Target, the Lmo1110 protein from the Terrabacteria group (possibly a single domain of it): MSGLTAELYELGFNCGIELEIYIQDTGIYTSLIIEGFRKGVDEPYQYDFYKQTFYPHYPNKVTVYGEHLRPSQLIERVERYFINRKKYMSERRNNT

Starting binder, a nanobody: EVQLVESGGGLVQAGGSLRLSCVASGITLRFKDMAWYRQPPGNERDWVATIFFSNANYADSVKGRFTVSRDNAKNTLYLQMNSLEPEDTATYYCWDTKREIWGQGTLVTVSS

This is the structural model for those sequences.
């Protein structure tokens, strides 16, 4: 589990609560959130990965990228997010 | 199972104050995107306020009068409502933005 925090740190996340909350601000209005949860003290953690978008004067928006992920599945999903984001940003630049 | 339970509603005269509570179970509220909505009689639910980390955001109709906060130790979200007006009459709901979960609601009635 300390290995998970180190891997998420390498992916640009800060730890809010060890094993339970990791965050990365990705823009003035956007944050990536990783939430860990477990059904009981002796149960393994599972993770949700989503984006929270702040809109001044309006309710916030959430876009879910993955739910109930085991740590290895979480890391794979986060890495895919950044690969796809990099491709999207490159395509926008080429098309402008 | 995640549950949100609102309380603190009641009858209050215009100009008065109330504090609503939303106690969460099955989820830790700290750092989470939580909101208050309200449904006036015969109307749709309207957004009131959101809290995310230490940041709060408000609908224009309540700004300056209402304050959202949370007590992480009690796992409780609050809505402090001051300078209440009859148009604030509604059932108030606690909302978890990511999970899209509503509480049961607490009725606030503001009399003139």
């Amino acid at each position: 589990m300390s290995g998970l925090t180190a891997e998420l740190y390498e992916l640009g996340f800060n730890c809010g609560i060890e094993l339970e909350i990791y965050i990365q601000d990705t823009g003035i209005y956007t944050s990536l959130i990783i939430e860990g949860f477990r059904k009981g003290v002796d149960e393994p953690y599972q993770y949700d990965f989503y984006k929270q978008t702040f809109y001044p004067h309006y309710p916030n928006k959430v876009t879910v990228y993955g739910e109930h992920l085991r740590p290895s599945q979480l890391i794979e999903r986060v890495e895919r997010y950044f690969i796809n984001r990099k491709k999207y940003m490159s395509e926008r630049r080429n098309n402008t | 199972e995640v549950q949100l339970v609102e309380s603190g509603g009641g009858l209050v005269q215009a100009g008065g104050s109330l504090r609503l509570s939303c106690v969460a179970s099955g989820i830790t509220l700290r750092f989470k995107d939580m909101a208050w909505y309200r449904q006036p009689p015969g109307n749709e639910r309207d957004w009131v306020a959101t809290i995310f980390f230490s940041n709060a955001n408000y609908a224009d109709s309540v700004k300056g009068r209402f304050t959202v906060s949370r007590d992480n130790a009690k796992n409780t979200l609050y809505l402090q409502m001051n300078s209440l007006e009859p148009e604030d009459t509604a059932t108030y709901y606690c909302w978890d933005t990511k999970r899209e979960i509503w509480g049961q609601g607490t009725l606030v009635t503001v009399s003139s």

The site is a stretch of target strands and neighbouring loops. It includes a hydrophobic patch around Ile17, Ile21 and Ile23, the acidic residues Glu35, Asp48 and Glu67, and a segment from Gln52 to Asn60 that mixes aromatic and polar side chains. All three binder CDR loops reach it, as does framework Trp47.

Numbering runs sequentially along each chain, without an antibody scheme. Residues belong to the binder unless marked as the target's. All structures and binding effects here are computed estimates that no experiment has tested.

## Candidate 1: position 99

Arg99 in CDR3 forms a salt bridge with target Glu35, so what does p.Arg99Lys do? Predicted affinity falls sharply, and the model finds no reliable binding pose. Lysine keeps the charge, which suggests that arginine's reach or its broad hydrogen-bonding tip matters here.

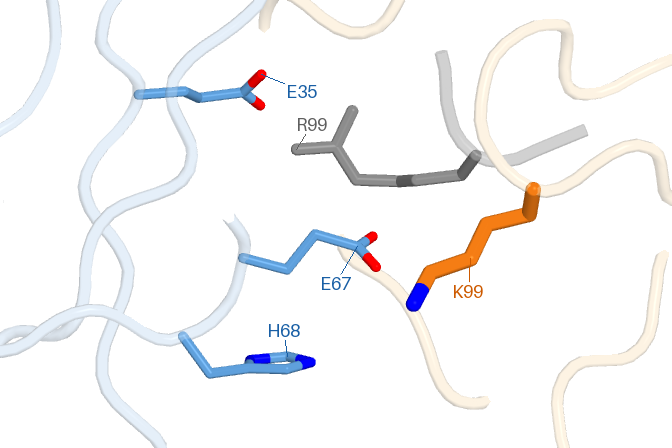
Close-up of p.Arg99Lys with target Glu35, Glu67 and His68, showing the old side chain in gray, the new one in orange and target residues in blue. These views use one predicted model apiece and draw its polar contacts as dashes; the text follows the consensus of the predictions, so the two can differ.

## Candidate 2: positions 58 and 97

How does p.Tyr58Leu/p.Thr97Phe fare, given that Tyr58 grazes target His57 and Thr97 rests against target Val62? The pair is predicted to impair binding severely. No convincing complex emerges. Phenylalanine may crowd threonine's space, but either mutation could be responsible.

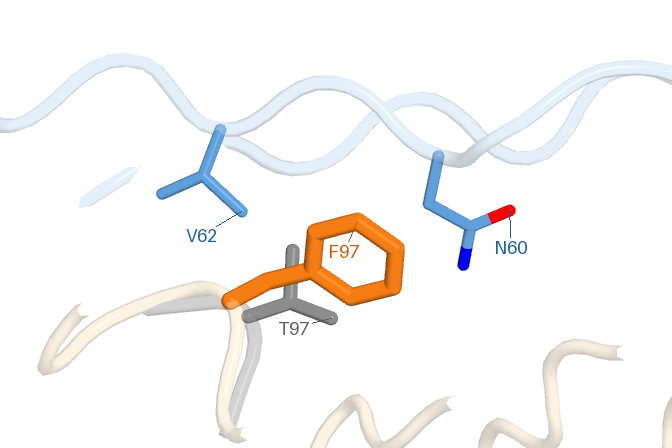
The p.Thr97Phe mutation beside target Asn60 and Val62.

## Candidate 3: position 50

Thr50 in CDR2 only brushes target Pro59 and Asn60; what follows from p.Thr50Asp? Predicted affinity drops steeply, with no dependable pose. A carboxylate here might lose its surrounding water without finding a positive partner.

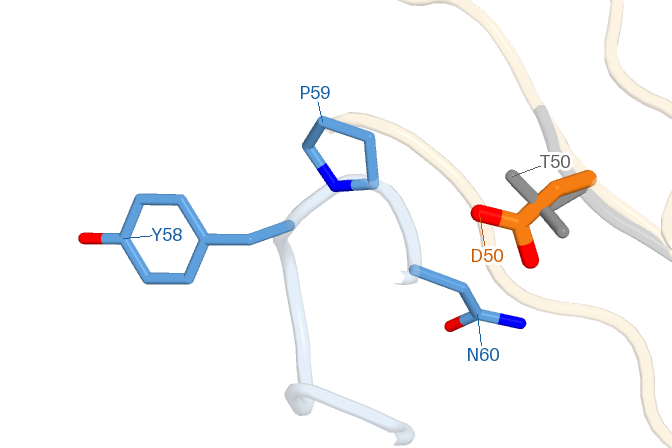
The p.Thr50Asp variant laid onto the earlier design's pose, with target Tyr58, Pro59 and Asn60.

## Candidate 4: position 55

What does p.Asn55Arg do at a CDR2 position with no stable target contact? Predicted affinity rises. Arg55 lies against target Phe54 and hydrogen-bonds to the backbone of target Ile28. Its length probably lets it cover the ring and still reach the neighbouring loop. This becomes the best design so far.

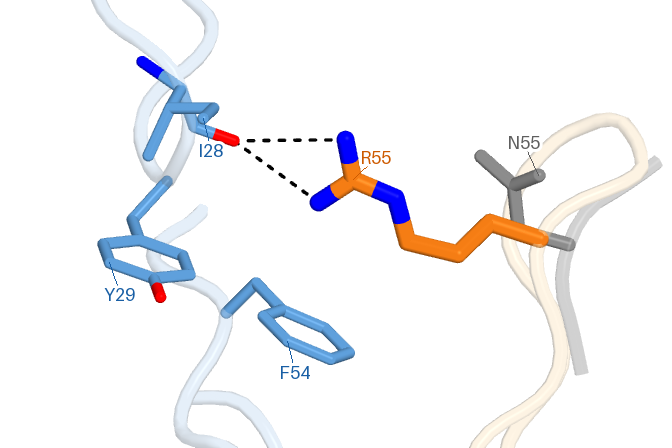
The p.Asn55Arg mutation with target Ile28, Tyr29 and Phe54.

## Candidate 5: position 55

With Arg55 touching target Phe54 and the Ile28 backbone, what is the effect of p.Arg55Val? It is predicted to impair binding. Valine still meets the ring but cannot make the hydrogen bond, suggesting that packing alone does not supply arginine's benefit. Arg55 stays.

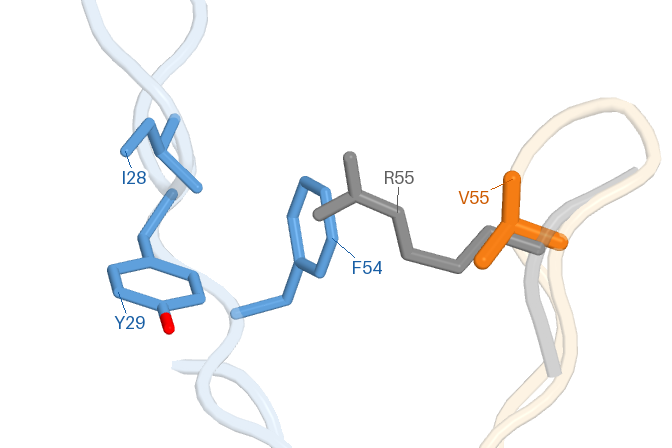
The p.Arg55Val mutation with target Ile28, Tyr29 and Phe54.

## Candidate 6: positions 31 and 52

Phe31 in CDR1 covers target Gly16, Ile17 and Ile21, while Phe52 in CDR2 meets target Ser31, Ile33 and Gln52. How does p.Phe31Leu/p.Phe52Ser compare? Predicted affinity falls. Leu31 loses target Ile21. Ser52 trades the old packing for contact with target Phe54 and a hydrogen bond to target Gln52, which loses its bond to binder Asp33. Reduced hydrophobic coverage is a plausible cause, though the two effects cannot be separated.

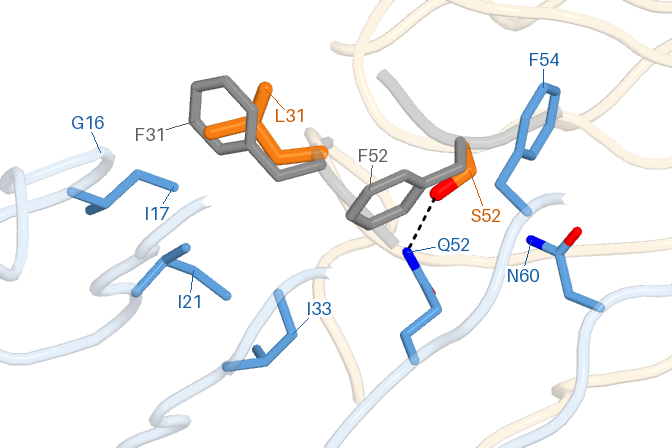
The p.Phe31Leu/p.Phe52Ser mutations with target residues including Ile17, Ile21, Ile33 and Gln52.

## Candidate 7: positions 57 and 97

Asn57 in CDR2 touches target Phe54 and hydrogen-bonds to the target backbone at Tyr55, His57 and Tyr58; Thr97 contacts target Val62. What comes of p.Asn57Ala/p.Thr97Ser? Predicted affinity falls a long way. Ala57 meets target Phe54 and Pro56 without those bonds, and Ser97 only skims target Asn60 and Val62. Both losses may contribute.

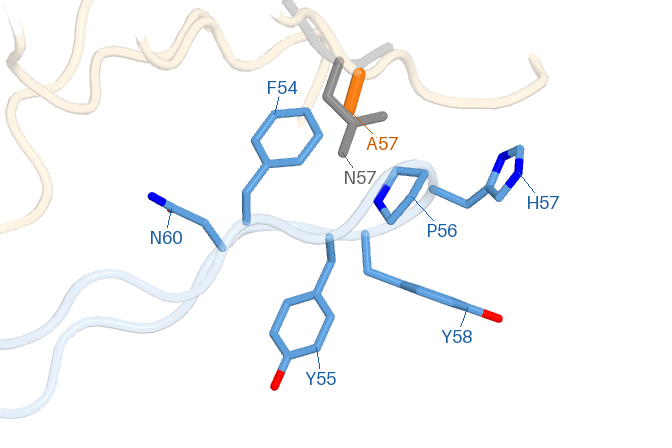
The p.Asn57Ala mutation beside target Phe54 through Tyr58 and Asn60.

## Candidate 8: position 31

What happens when p.Phe31Tyr adds a hydroxyl to the ring covering target Gly16, Ile17 and Ile21? Predicted affinity is essentially unchanged. Tyrosine keeps the same contacts, so the shared ring seems to do the work. The best design so far retains Phe31.

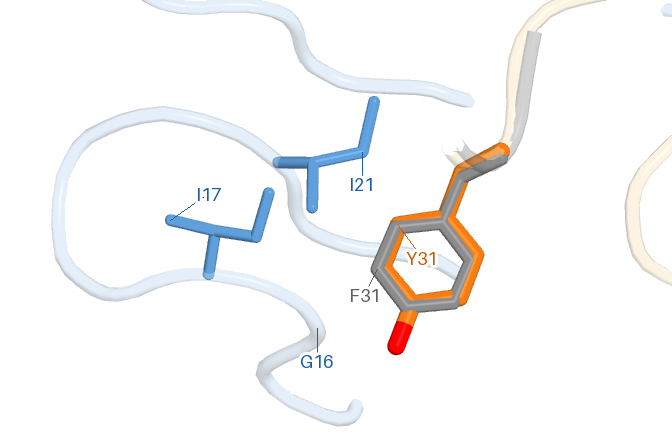
The p.Phe31Tyr mutation with target Gly16, Ile17 and Ile21.

## Candidate 9: positions 53 and 99

Phe53 in CDR2 leans on target Ile23, and Arg99 pairs with target Glu35. Where does p.Phe53Leu/p.Arg99Ile lead? It is predicted to impair binding greatly. Leu53 hardly reaches target Ile23, Ile99 has no lasting contact, and Thr97 leaves target Val62. Losing the salt bridge fits the sensitivity seen with Lys99, but leucine may share the blame.

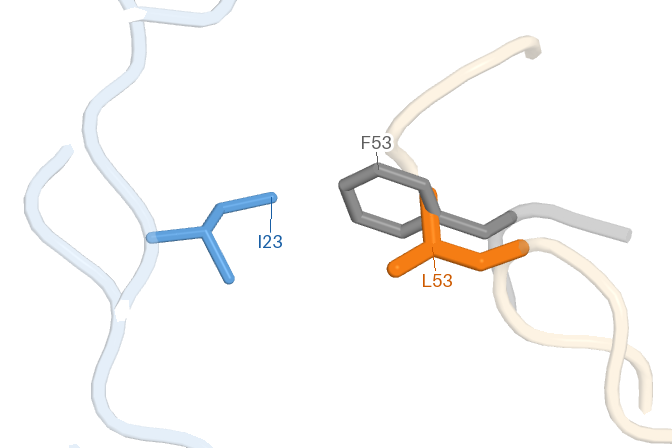
The p.Phe53Leu mutation beside target Ile23.

## Candidate 10: positions 33 and 55

Asp33 in CDR1 hydrogen-bonds to target Gln52 and Asn60, while Arg55 engages target Ile28 and Phe54. What does p.Asp33Leu/p.Arg55Ala bring? Predicted affinity drops sharply. Leu33 contacts target Gln52, Phe54 and Asn60, and Ala55 keeps only target Phe54. Hydrogen bonds vanish at both positions, and the extra packing apparently cannot compensate.

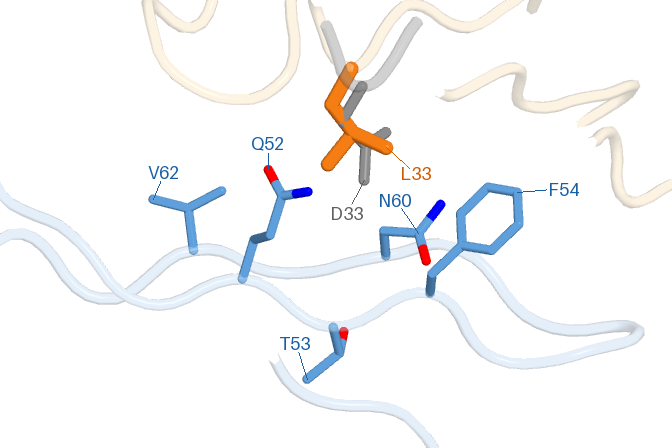
The p.Asp33Leu mutation with target residues including Gln52, Phe54 and Asn60.

## Candidate 11: positions 55 and 57

Arg55 and Asn57 both touch target Phe54 and bond to target loop backbones, so how does p.Arg55Ala/p.Asn57Phe perform? The predicted loss of affinity is large, and no credible pose remains. Neither new side chain can hydrogen-bond, which may leave this part of CDR2 unanchored.

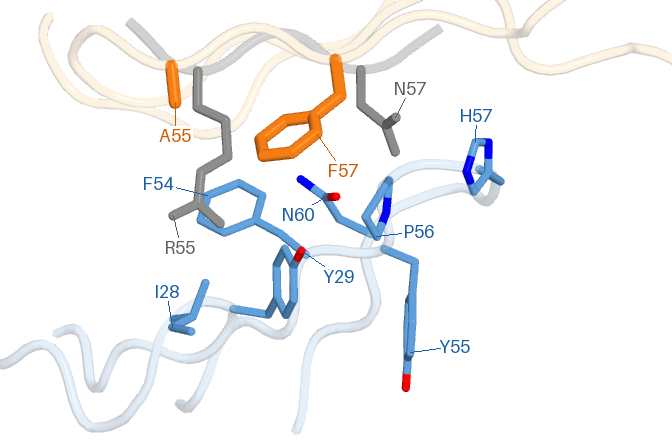
The p.Arg55Ala/p.Asn57Phe mutations with target residues including Ile28, Phe54, Tyr55 and His57.

## Candidate 12: position 50

Thr50 now sits against target Asn60; what does removing its methyl group with p.Thr50Ser do? This is predicted to improve binding. Ser50 makes only glancing contact, while Asn57 gains a hydrogen bond to target Asn60. A small, neutral side chain may give those asparagines room to pair. Ser50 joins Arg55 in the best design so far.

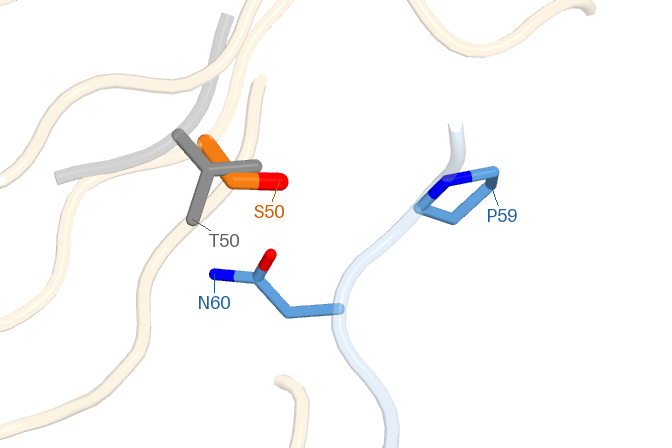
The p.Thr50Ser mutation with target Pro59 and Asn60.

## Candidate 13: positions 31 and 56

Phe31 covers target Gly16, Ile17 and Ile21, and Ala56 grazes target Phe54. What results from p.Phe31Ile/p.Ala56Pro? Predicted affinity falls steeply. Ile31 keeps those contacts, while Pro56 makes no consistent one. Arg55 loses its bond to target Ile28, and Asn57 leaves target Phe54. Proline may distort CDR2, although a cost from isoleucine cannot be excluded.

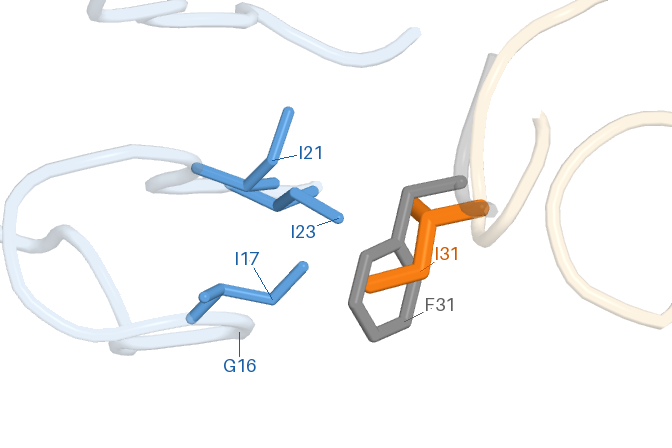
The p.Phe31Ile mutation with target Gly16, Ile17, Ile21 and Ile23.

## Candidate 14: position 31

With Ser50 in place and Phe31 still on target Gly16, Ile17 and Ile21, how does p.Phe31Tyr fare? Predicted affinity again holds steady. The contacts are the same, and the hydroxyl appears to add little. Phe31 is kept.

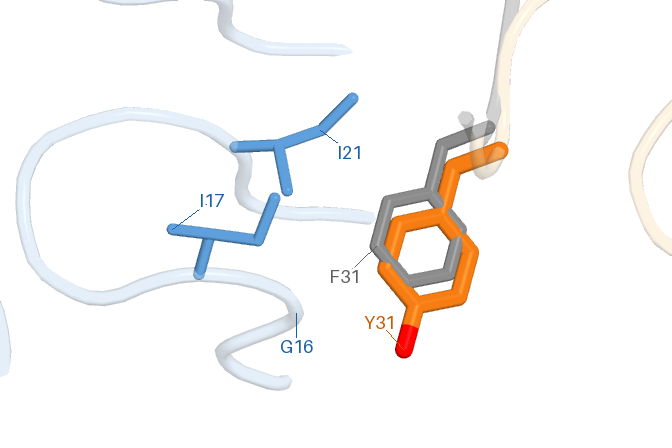
The p.Phe31Tyr mutation against target Gly16, Ile17 and Ile21.

## Candidate 15: position 55

What does p.Arg55Pro do to the position linking target Phe54 and the Ile28 backbone? It is predicted to impair binding severely. Pro55 holds neither contact, and Asn57 slips off the ring of target Phe54 and swaps its backbone bond to target Tyr58 for one to that residue's neighbour in the site, Phe54. Unlike valine, proline seems to unsettle the surrounding loop as well.

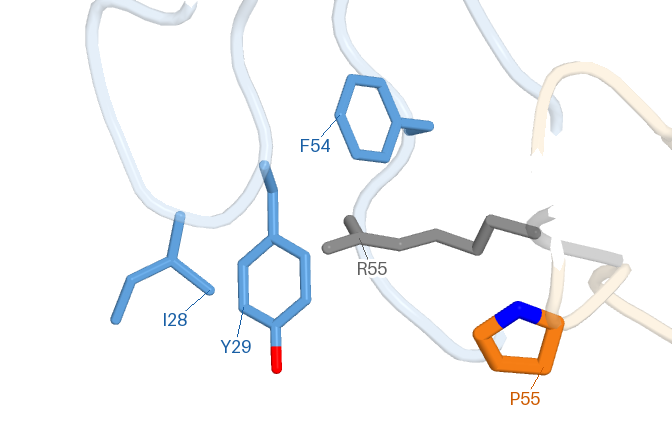
The p.Arg55Pro mutation with target Ile28, Tyr29 and Phe54.

## Candidate 16: position 97

Thr97 in CDR3 rests on target Val62, so what follows when p.Thr97Val replaces its hydroxyl with a methyl? Predicted affinity falls. Val97 contacts target Asn60 instead, and Asn57 loses its bond to that residue. Despite its similar shape, valine may disturb this polar cluster. Thr97 stays.

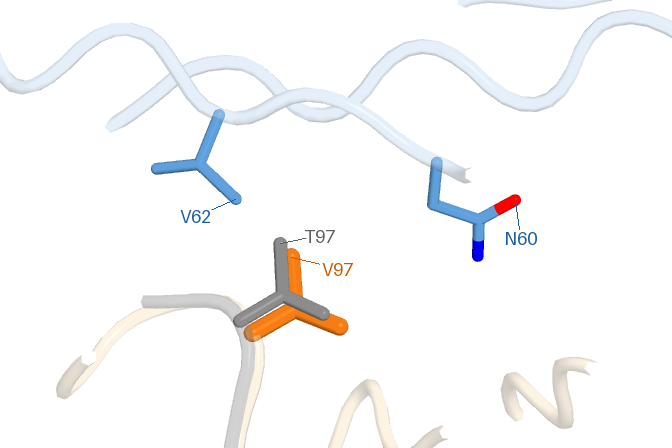
The p.Thr97Val mutation with target Asn60 and Val62.

## Candidate 17: position 57

Asn57 touches target Phe54 and bonds to target Asn60 and the backbone of target Tyr55 and Tyr58. How does p.Asn57Tyr compare? Predicted affinity falls heavily. Tyr57 lies against target Phe54, Tyr55 and Pro56 but makes none of those bonds, and Asp33 loses its bond to target Gln52. A compact amide evidently suits this loop better than a bulky ring.

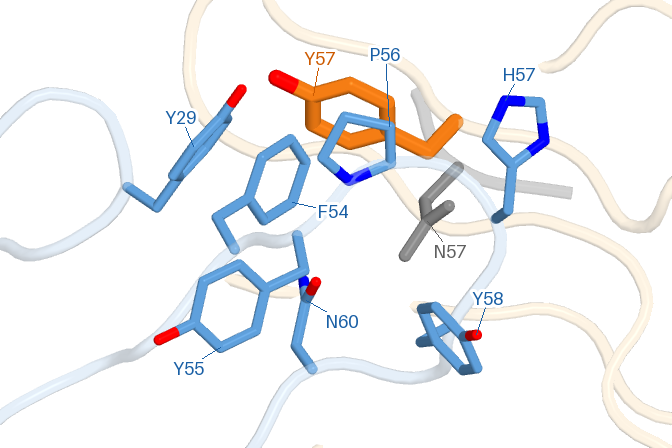
The p.Asn57Tyr mutation with target residues including Phe54, Tyr55, Pro56, Tyr58 and Asn60.

## Candidate 18: positions 31 and 53

Phe31 covers target Gly16, Ile17 and Ile21, and Phe53 meets target Ile23. What is the effect of p.Phe31Tyr/p.Phe53Lys? Predicted affinity rises. Tyr31 extends its contacts to target Ile23, while Lys53 keeps touching that residue and forms a salt bridge with target Asp25. Since tyrosine alone made no difference, adding lysine probably explains the gain, though it may depend on Tyr31. Both mutations enter the best design so far.

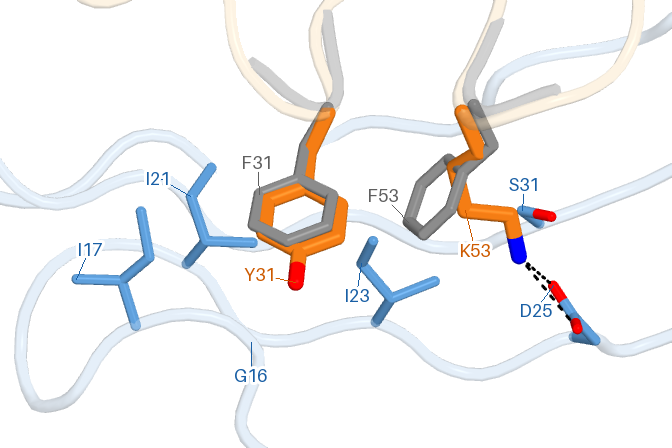
The p.Phe31Tyr/p.Phe53Lys mutations with target residues including Ile17, Ile21, Ile23 and Asp25.

## Candidate 19: position 30

Arg30 in CDR1 has no persistent target contact; what does p.Arg30Phe do? Predicted affinity stays about level. Phe30 settles on target Ile17 and Ile21, and Lys32 gains a salt bridge with target Glu35, but Tyr31 loses target Ile17. The rings may simply be sharing one patch. Arg30 is retained.

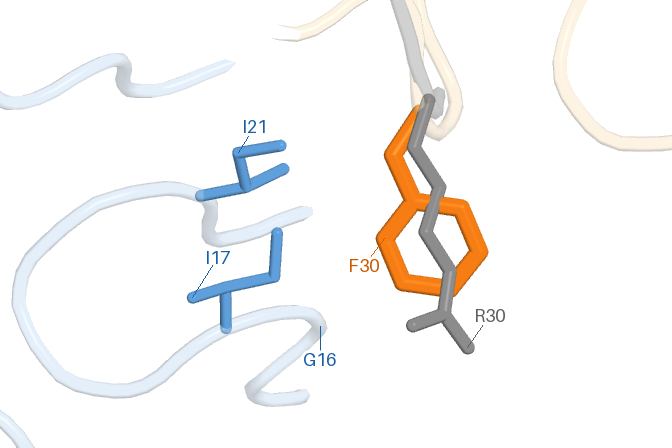
The p.Arg30Phe mutation with target Gly16, Ile17 and Ile21.

## What the target wants

Candidate 18 is the best overall, carrying p.Phe31Tyr/p.Thr50Ser/p.Phe53Lys/p.Asn55Arg. Its interface is modelled with confidence, and its predicted affinity is far above that of the starting binder.

Final sequence: EVQLVESGGGLVQAGGSLRLSCVASGITLRYKDMAWYRQPPGNERDWVASIFKSRANYADSVKGRFTVSRDNAKNTLYLQMNSLEPEDTATYYCWDTKREIWGQGTLVTVSS

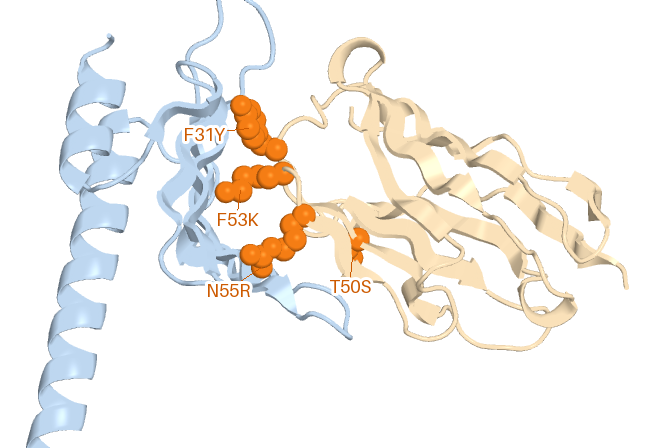
The whole final complex, with the target pale blue, the binder pale orange and side chains that differ from the start as orange spheres.

The predictions favor an aromatic ring at binder position 31 over the target's isoleucine patch, with Phe52 on target Ile33. They also favor long, positive side chains where these find a partner: Lys53 across target Ile23 to Asp25, Arg55 across target Phe54 to the Ile28 backbone, and Arg99 at target Glu35. Lys98 pairs with target Asp48 and Glu67, and Trp47 rests on target His57 through Pro59, though neither binder residue was varied.

Around target Gln52, Asn60 and the loop between them, the models prefer compact polar residues: Asp33 and Asn57 for hydrogen bonds, a small neutral Ser50, and Thr97 beside target Val62. They argue against aspartate at 50, proline in the 55–56 stretch, lysine in place of Arg99, and trading these hydrogen-bonding side chains for hydrophobic ones.